Researcher: The target is HicA, the toxin of a toxin-antitoxin pair from Bacillales, possibly just one domain of it. The site spans a helical stretch and neighbouring strands. Our binder is a nanobody, numbered sequentially rather than by an antibody scheme.

Target: MSDYQQYLNERDKLDFLVQKGYRINAVHEHLDGASVEFFHPSSKKRETLQIGTANARKYFSSLLIKQNLGIK

Starting nanobody: EVQLVESGGGLVQPGGSLRLSCAASGGTSSVRLMGWFRQAPGKEREFVAAIDSRYGTTAYADSVKGRFTISADNSKNTAYLQMNSLKPEDTAVYYCAKVYLGGSYDWGQGTLVTVSS

This is the structural model for those sequences.
């Protein structure tokens, strides 16, 4: 699997949770990527995604800024 | 308990430049998600720019895009706002903020920028 294909898969997983109403609640950085914890305010459910590609890490960083600062 | 100290404000002519600094100290947190906001007299505090210092991801208010640049130096726990092509409508008290994932902020005391001939 190419790095670009892995990025698209990771981006799709991030987008899916955001579209279902989840918020990023915590980020744990490690050597090979990040564990991104999502929290749904209504259902109180938590999901964790493992994000390894550099482009997907930049992508969820954009989601963080948007989520916490109210930017489109 | 992060302490934020802004500096670099002052009086400048239209078209001029200033560089603001926001040094973070105390607490256990590194400067990851930082923002700059501003408040002009009689107006609400408004967003200017933000950075995720871990990845370098930035965002800007439309009114400052192309003129202002936010950056960070993680070794100094400091965020910067380079302001170019300043206009009188940029006159405001500029506040830096540390932004927490839970939606709360720690605020600095502010630094005054006046753009006037």
């Amino acid at each position: 699997m190419s790095d670009y294909q892995q990025y698209l898969n990771e981006r799709d997983k991030l987008d899916f949770l955001v579209q279902k109403g989840y918020r990023i609640n915590a980020v744990h950085e490690h050597l090979d990527g990040a564990s991104v914890e999502f929290f749904h305010p209504s259902s109180k459910k938590r999901e964790t995604l493992q994000i390894g590609t550099a482009n997907a890490r930049k992508y969820f960083s954009s989601l963080l800024i948007k989520q916490n600062l109210g930017i489109k | 308990e992060v302490q934020l100290v802004e500096s670099g404000g002052g009086l400048v002519q239209p078209g001029g430049s200033l560089r603001l600094s926001c040094a973070a100290s105390g607490g256990t947190s590194s400067v990851r998600l930082m923002g700059w906001f501003r408040q002009a007299p009689g107006k609400e505090r408004e967003f200017v720019a933000a950075i995720d210092s871990r990845y370098g991801t930035t965002a800007y208010a439309d009114s400052v895009k192309g003129r202002f640049t936010i950056s960070a130096d993680n070794s100094k726990n400091t965020a910067y706002l380079q302001m170019n092509s300043l206009k009188p409508e940029d006159t405001a008290v500029y506040y830096c903020a540390k932004v927490y994932l839970g939606g709360s902020y720690d605020w600095g005391q502010g630094t005054l920028v006046t753009v006037s001939s």

Modeller: All structures and binding effects here are computed estimates that only experiments could confirm. Substituted residues belong to the binder, and the partners they touch belong to the target.

Researcher: Take threonine in place of Asp52 and arginine in place of Thr58, in CDR2. Asp52 hydrogen-bonds to target Ser61, while Thr58 grazes Ile65.

Modeller: The pair is predicted to be severely damaging. No reliable pose emerges, so contacts cannot explain the result.

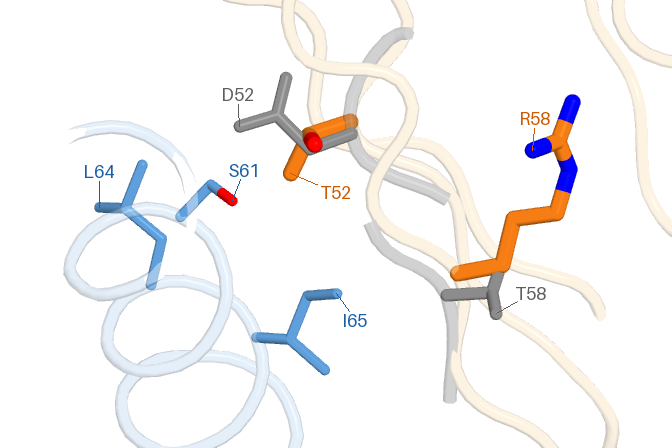
Threonine in place of Asp52 and arginine in place of Thr58, with old side chains gray, new ones orange and target Ser61, Leu64 and Ile65 blue. Dashes in these pictures mark polar contacts in a single prediction; a bond that most other predictions lack is treated as absent in the text.

Researcher: What about isoleucine in place of Thr57, which hydrogen-bonds to Ser61 and rests against Ser62 and Ile65?

Modeller: It underperforms in silico. Isoleucine touches Lys58, Ser61 and Ile65, but has no hydroxyl for the hydrogen bond, which probably matters beside these polar serines.

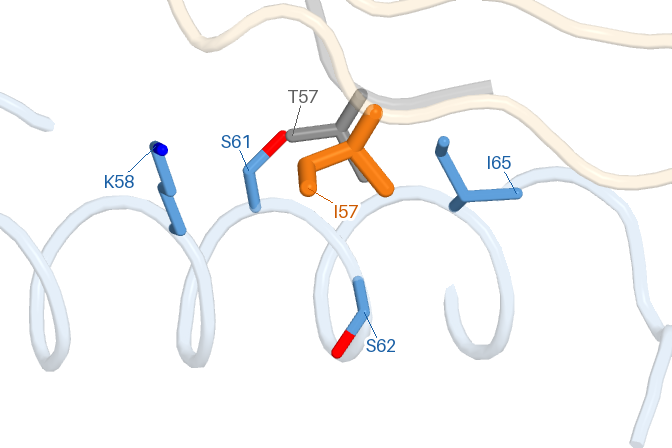
Isoleucine in place of Thr57, with target Lys58, Ser61, Ser62 and Ile65.

Researcher: And tyrosine in place of Asp52, the partner of Ser61?

Modeller: The predicted effect is positive, making this the baseline. Tyrosine lies against Ser61 and Leu64 and hydrogen-bonds to Glu29. Its length seems to bridge helix and strand, and it removes a negative charge near that glutamate.

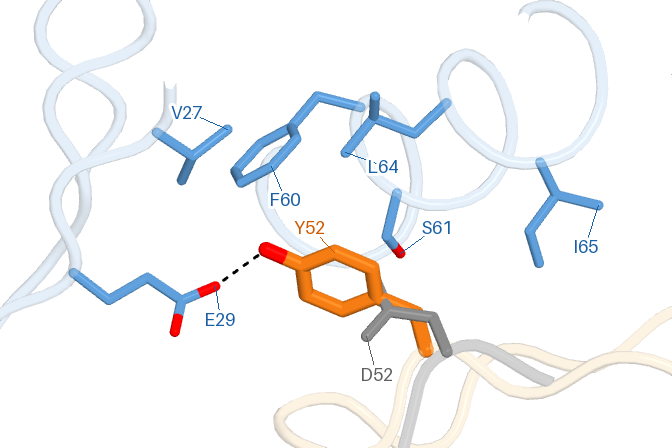
Tyrosine in place of Asp52, with target Glu29, Ser61 and Leu64.

Researcher: In CDR3, consider phenylalanine in place of Val99 and isoleucine in place of Leu101. Val99 meets Asn68 and Leu69. Leu101 touches Asn25, Ala26 and Leu64, and its backbone bonds to Asn68.

Modeller: This variant outperforms in silico, and both substitutions stay. Phe99 keeps the same partners, while Ile101 adds Ile24 but gives up the backbone bond. Better filling of nonpolar surface is plausible, though neither earns separate credit.

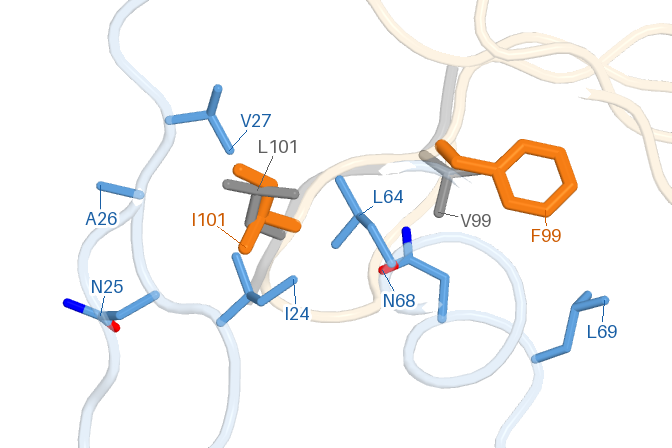
Phenylalanine in place of Val99 and isoleucine in place of Leu101, with target Ile24, Ala26, Leu64, Asn68 and Leu69.

Researcher: How about isoleucine in place of Arg54 and histidine in place of Tyr55? Arg54 pairs with Glu29 and bonds to the His30 backbone. Tyr55 covers Glu29, Arg57 and Phe60.

Modeller: That is predicted to be damaging. Ile54 makes neither polar link, and His55 bonds to Glu29 but leaves Phe60. Either loss could be responsible.

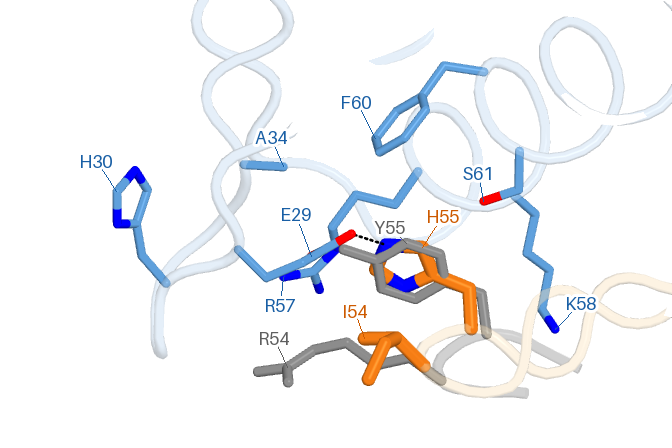
Isoleucine in place of Arg54 and histidine in place of Tyr55, with target Glu29, His30, Arg57 and Phe60.

Researcher: Suppose we combine isoleucine in place of Leu33, tryptophan in place of Tyr55, aspartate in place of Gly56 and histidine in place of Tyr100. Leu33 touches Ile65, Tyr55 covers Glu29, Arg57 and Phe60, Gly56 skims Lys58, and Tyr100's backbone bonds to Asn68.

Modeller: The set is predicted to be advantageous and becomes the baseline. Ile33 shifts to Leu64, Trp55 also reaches target Gly33, Asp56 makes a backbone hydrogen bond with Lys58, and His100 keeps the Asn68 bond. Broader coverage may offset the loss of binder Arg54's salt bridge and Thr57's hydrogen bond.

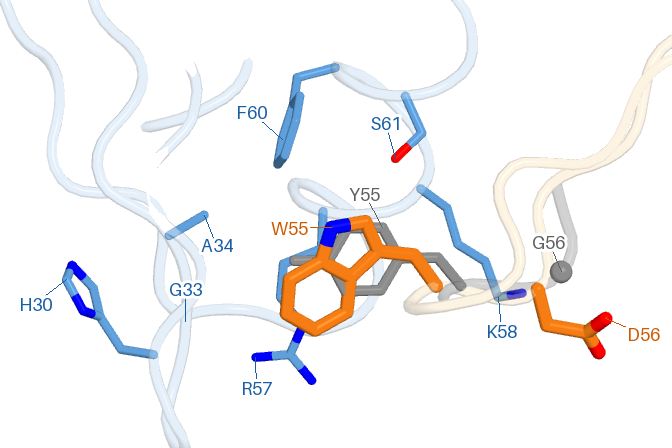
Tryptophan in place of Tyr55 and aspartate in place of Gly56, with target Gly33, Arg57, Lys58 and Phe60.

Researcher: Then tyrosine in place of Ile33, which touches Leu64, and valine in place of Thr57, which touches Ser61 and Ser62?

Modeller: The predicted effect is strongly negative. Tyr33 gains hydrogen bonds to Leu64 and Asn68, and Val57 adds Lys58, yet binder Trp55 loses its links to Gly33 and Lys58. The bulky ring may shift the fit, or the missing threonine hydroxyl may matter.

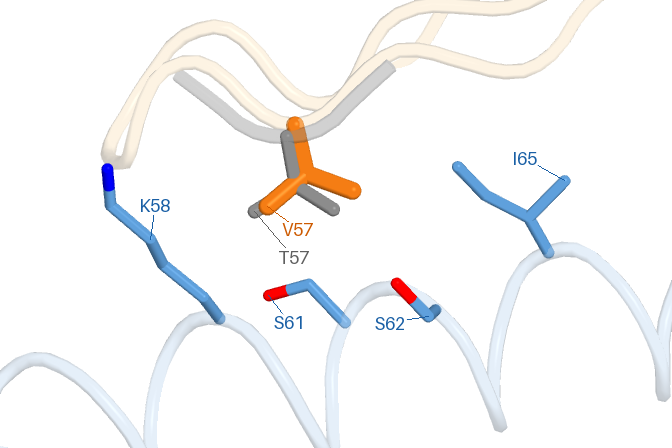
Valine in place of Thr57, with target Lys58, Ser61 and Ser62.

Researcher: Now isoleucine in place of Val31, tryptophan in place of Met34, tyrosine in place of Trp55 and serine in place of Gly103. Val31 touches Val27, Met34 has no stable partner, Trp55 stretches from Glu29 to Phe60, and Gly103 brushes Asn68.

Modeller: Together they outperform in silico, and all carry forward. Ser103 hydrogen-bonds to the backbone of Gln67 and Asn68, while binder Arg32 gains links to Val27 and Glu29. Tyr55 keeps Arg57, Lys58 and Phe60, and Ile31 and Trp34 make no lasting contact. The new polar anchors may explain the gain, but none is tested separately here.

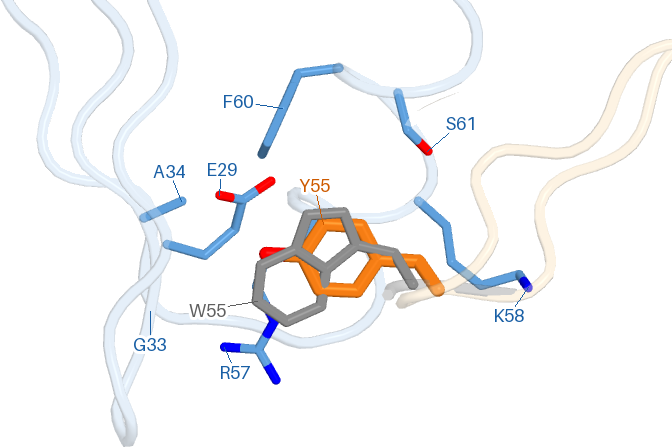
Tyrosine in place of Trp55, with target Glu29, Arg57, Lys58 and Phe60.

Researcher: What of aspartate in place of Tyr52, glycine in place of Ser53, arginine in place of His100 and leucine in place of Ile101? Tyr52 links Glu29, Phe60 and Ser61, Ser53 has no partner, His100 bonds to Asn68, and Ile101 covers Asn25, Ala26 and Leu64.

Modeller: This underperforms badly in silico. Arg100 keeps the backbone bond and Gly53 adds no contact, but Asp52 holds only Ser61 and Leu101 only skims its patch. Losing the bridge at 52 probably contributes, given the earlier single substitution there.

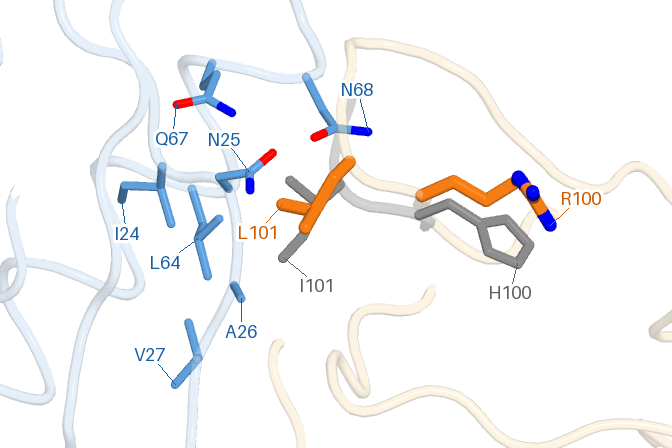
Arginine in place of His100 and leucine in place of Ile101, with target Asn25, Ala26, Leu64 and Asn68.

Researcher: Keep aspartate in place of Tyr52 and leucine in place of Ile101, but add valine in place of Phe99 and arginine in place of Ser104. Phe99 rests on Asn68 and Leu69, and Ser104 grazes Asn68.

Modeller: The predicted effect is heavily negative. Val99 keeps its partners, but Asp52 loses Glu29 and Phe60, Leu101 loses Asn25, and Arg104 finds nothing. Undoing two earlier gains likely accounts for much of it.

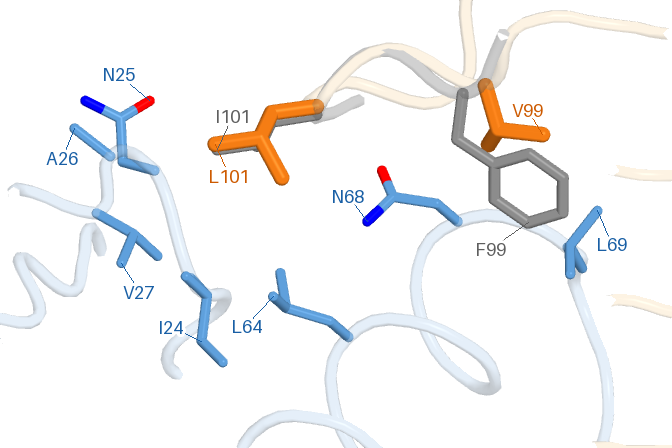
Valine in place of Phe99 and leucine in place of Ile101, with target Asn25, Leu64, Asn68 and Leu69.

Researcher: Consider tryptophan in place of Tyr52, leucine in place of Tyr55, serine in place of Thr57 and alanine in place of Gly102. Both tyrosines touch Phe60, Thr57 again bonds to Ser61, and Gly102 skims Gln67 and Asn68.

Modeller: That is predicted to be very damaging. Without a trustworthy pose, the cause stays unclear.

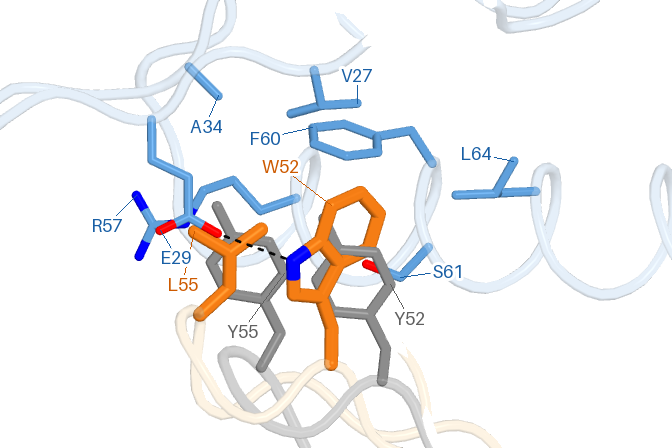
Tryptophan in place of Tyr52 and leucine in place of Tyr55, with target Glu29, Arg57, Phe60 and Ser61.

Researcher: In CDR1, what about asparagine in place of Arg32, which pairs with Glu29 and bonds to the Val27 backbone?

Modeller: It underperforms in silico. Asparagine holds neither partner, presumably being too short and uncharged. Binder Arg54 picks up a salt bridge to Glu29, apparently without compensating.

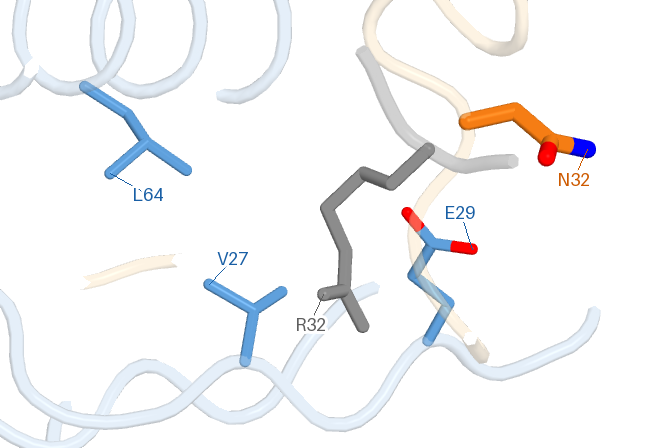
Asparagine in place of Arg32, with target Val27 and Glu29.

Researcher: And aspartate in place of Tyr105, which hydrogen-bonds to the Asn68 backbone?

Modeller: The predicted effect is negative and large. Aspartate makes no stable contact, and binder Ser103 no longer nestles against Asn68. Tyrosine's reach probably secures this end of the helix.

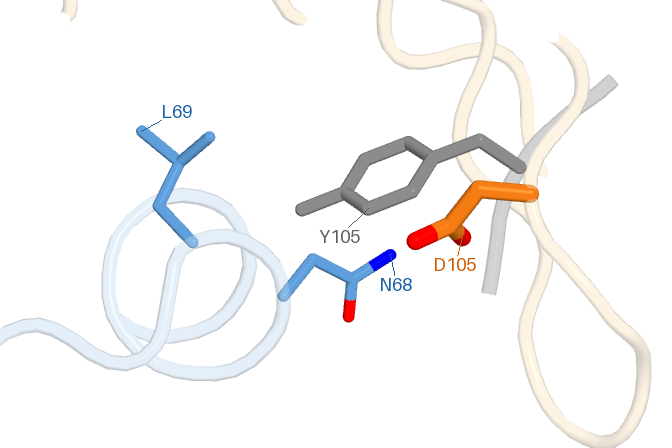
Aspartate in place of Tyr105, with target Asn68 and Leu69.

Researcher: How does tyrosine in place of Phe99 fare, where the ring meets Asn68 and Leu69?

Modeller: It underperforms by a wide margin in silico. Tyr99 hydrogen-bonds to Asn68 but leaves Leu69, and binder His100 loses its own Asn68 bond. The added hydroxyl seems to disturb a position suited to nonpolar packing.

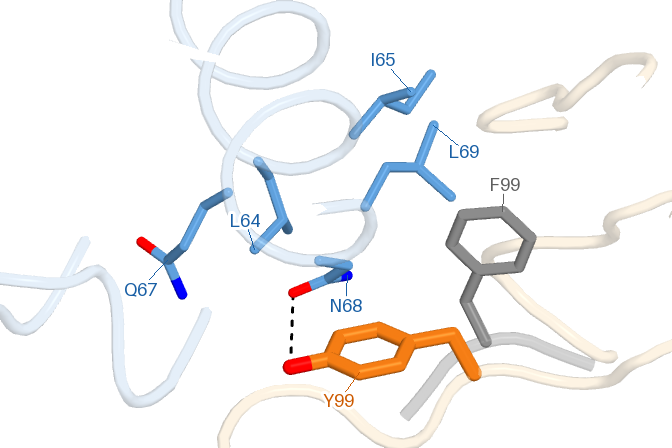
Tyrosine in place of Phe99, with target Asn68 and Leu69.

Researcher: Take leucine in place of Tyr55 and proline in place of Ser103. Tyr55 engages Arg57, Lys58 and Phe60, and Ser103 bonds to Gln67 and Asn68.

Modeller: This pair is predicted to be highly damaging. Leu55 keeps only Arg57, and Pro103, which cannot donate a hydrogen bond, just brushes Asn68. Both loops probably lose grip.

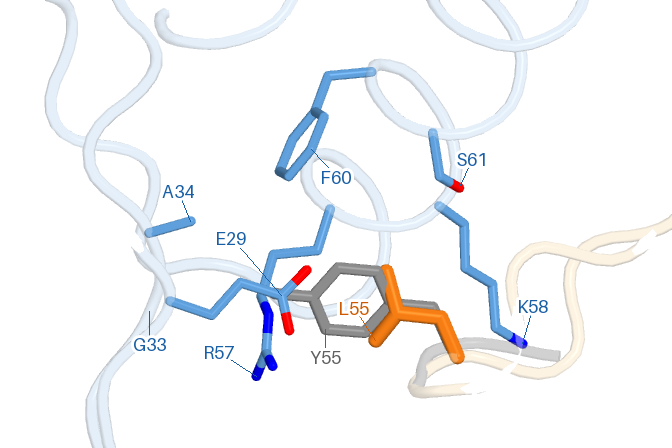
Leucine in place of Tyr55, with target Arg57, Lys58 and Phe60.

Researcher: What about glycine in place of Asp56, tyrosine in place of His100, leucine in place of Ile101 and asparagine in place of Ser104? Asp56 bonds to Lys58, His100 bonds to Asn68, Ile101 covers Asn25, Ala26 and Leu64, and Ser104 grazes Asn68.

Modeller: The variant underperforms sharply in silico. Tyr100 adds a bond to Val27 and Leu101 adds Ile24, while Gly56 and Asn104 hold nothing. Binder positions 55 and 56 both lose their bonds to Lys58, which may outweigh those additions.

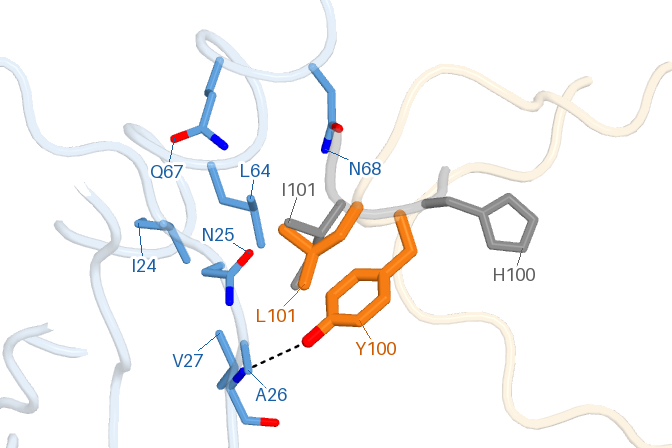
Tyrosine in place of His100 and leucine in place of Ile101, with target Ile24, Val27, Leu64 and Asn68.

Researcher: Suppose arginine in place of Ile101, on that same patch, joins asparagine in place of Ser103, the partner of Gln67 and Asn68.

Modeller: The predicted effect is strongly negative. Arg101 bonds to the Asn25 backbone but abandons Ala26 and Leu64, and Asn103 loses serine's hydrogen bonds. Charge likely suits that nonpolar patch poorly, though the two effects are entangled.

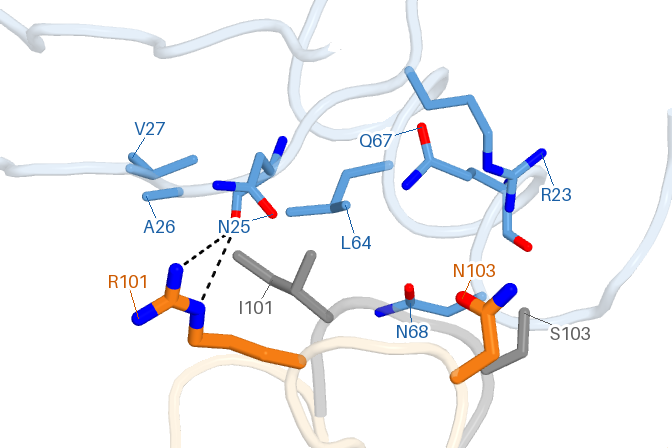
Arginine in place of Ile101 and asparagine in place of Ser103, with target Asn25, Ala26, Leu64, Gln67 and Asn68.

Researcher: And leucine in place of Tyr105, with its bond to the Asn68 backbone?

Modeller: It is predicted to be severely damaging. Like aspartate, leucine makes no lasting contact, suggesting that this position needs tyrosine's length and hydroxyl.

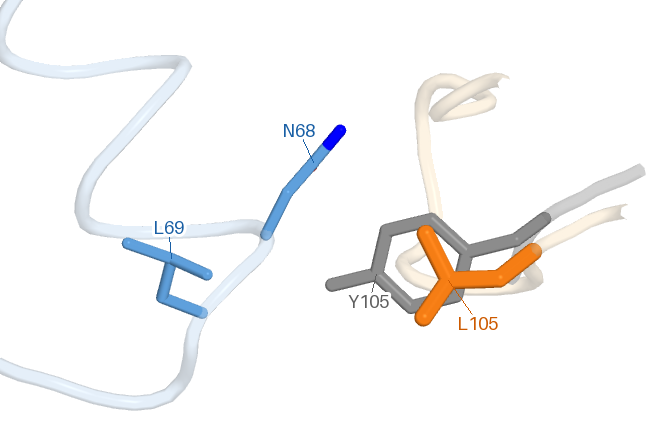
Leucine in place of Tyr105, with target Asn68 and Leu69.

Researcher: Which design comes out best?

Modeller: The baseline that introduced Ser103. It far outperforms the start in silico, with a confidently modelled interface.

Final nanobody: EVQLVESGGGLVQPGGSLRLSCAASGGTSSIRIWGWFRQAPGKEREFVAAIYSRYDTTAYADSVKGRFTISADNSKNTAYLQMNSLKPEDTAVYYCAKFHIGSSYDWGQGTLVTVSS

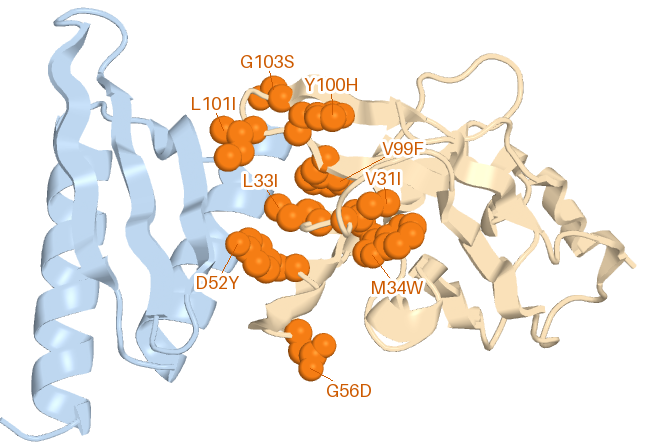
The final complex, with the target pale blue, the binder pale orange and side chains that differ from the start as orange spheres.

Researcher: So what does this target want from a binder?

Modeller: The predictions favor binder Arg32 and Tyr52 engaging target Glu29, with that tyrosine also reaching the helix. They favor Phe99 against target Leu69, and Tyr105 bonding to the Asn68 backbone. Threonine at binder position 57 suits target Ser61. Evidence from combined substitutions also supports a large aromatic at binder position 55 over target Arg57 and Phe60, Asp56 beside Lys58, nonpolar Ile101 over Ala26 and Leu64, and Ser103 bonding near the helix end.

They disfavor shortening binder residues 32, 52 or 105, adding a hydroxyl at 99 or removing one at 57, and probably placing charge at 101. An extra hydrogen bond is no guarantee of better predicted binding when it displaces existing packing.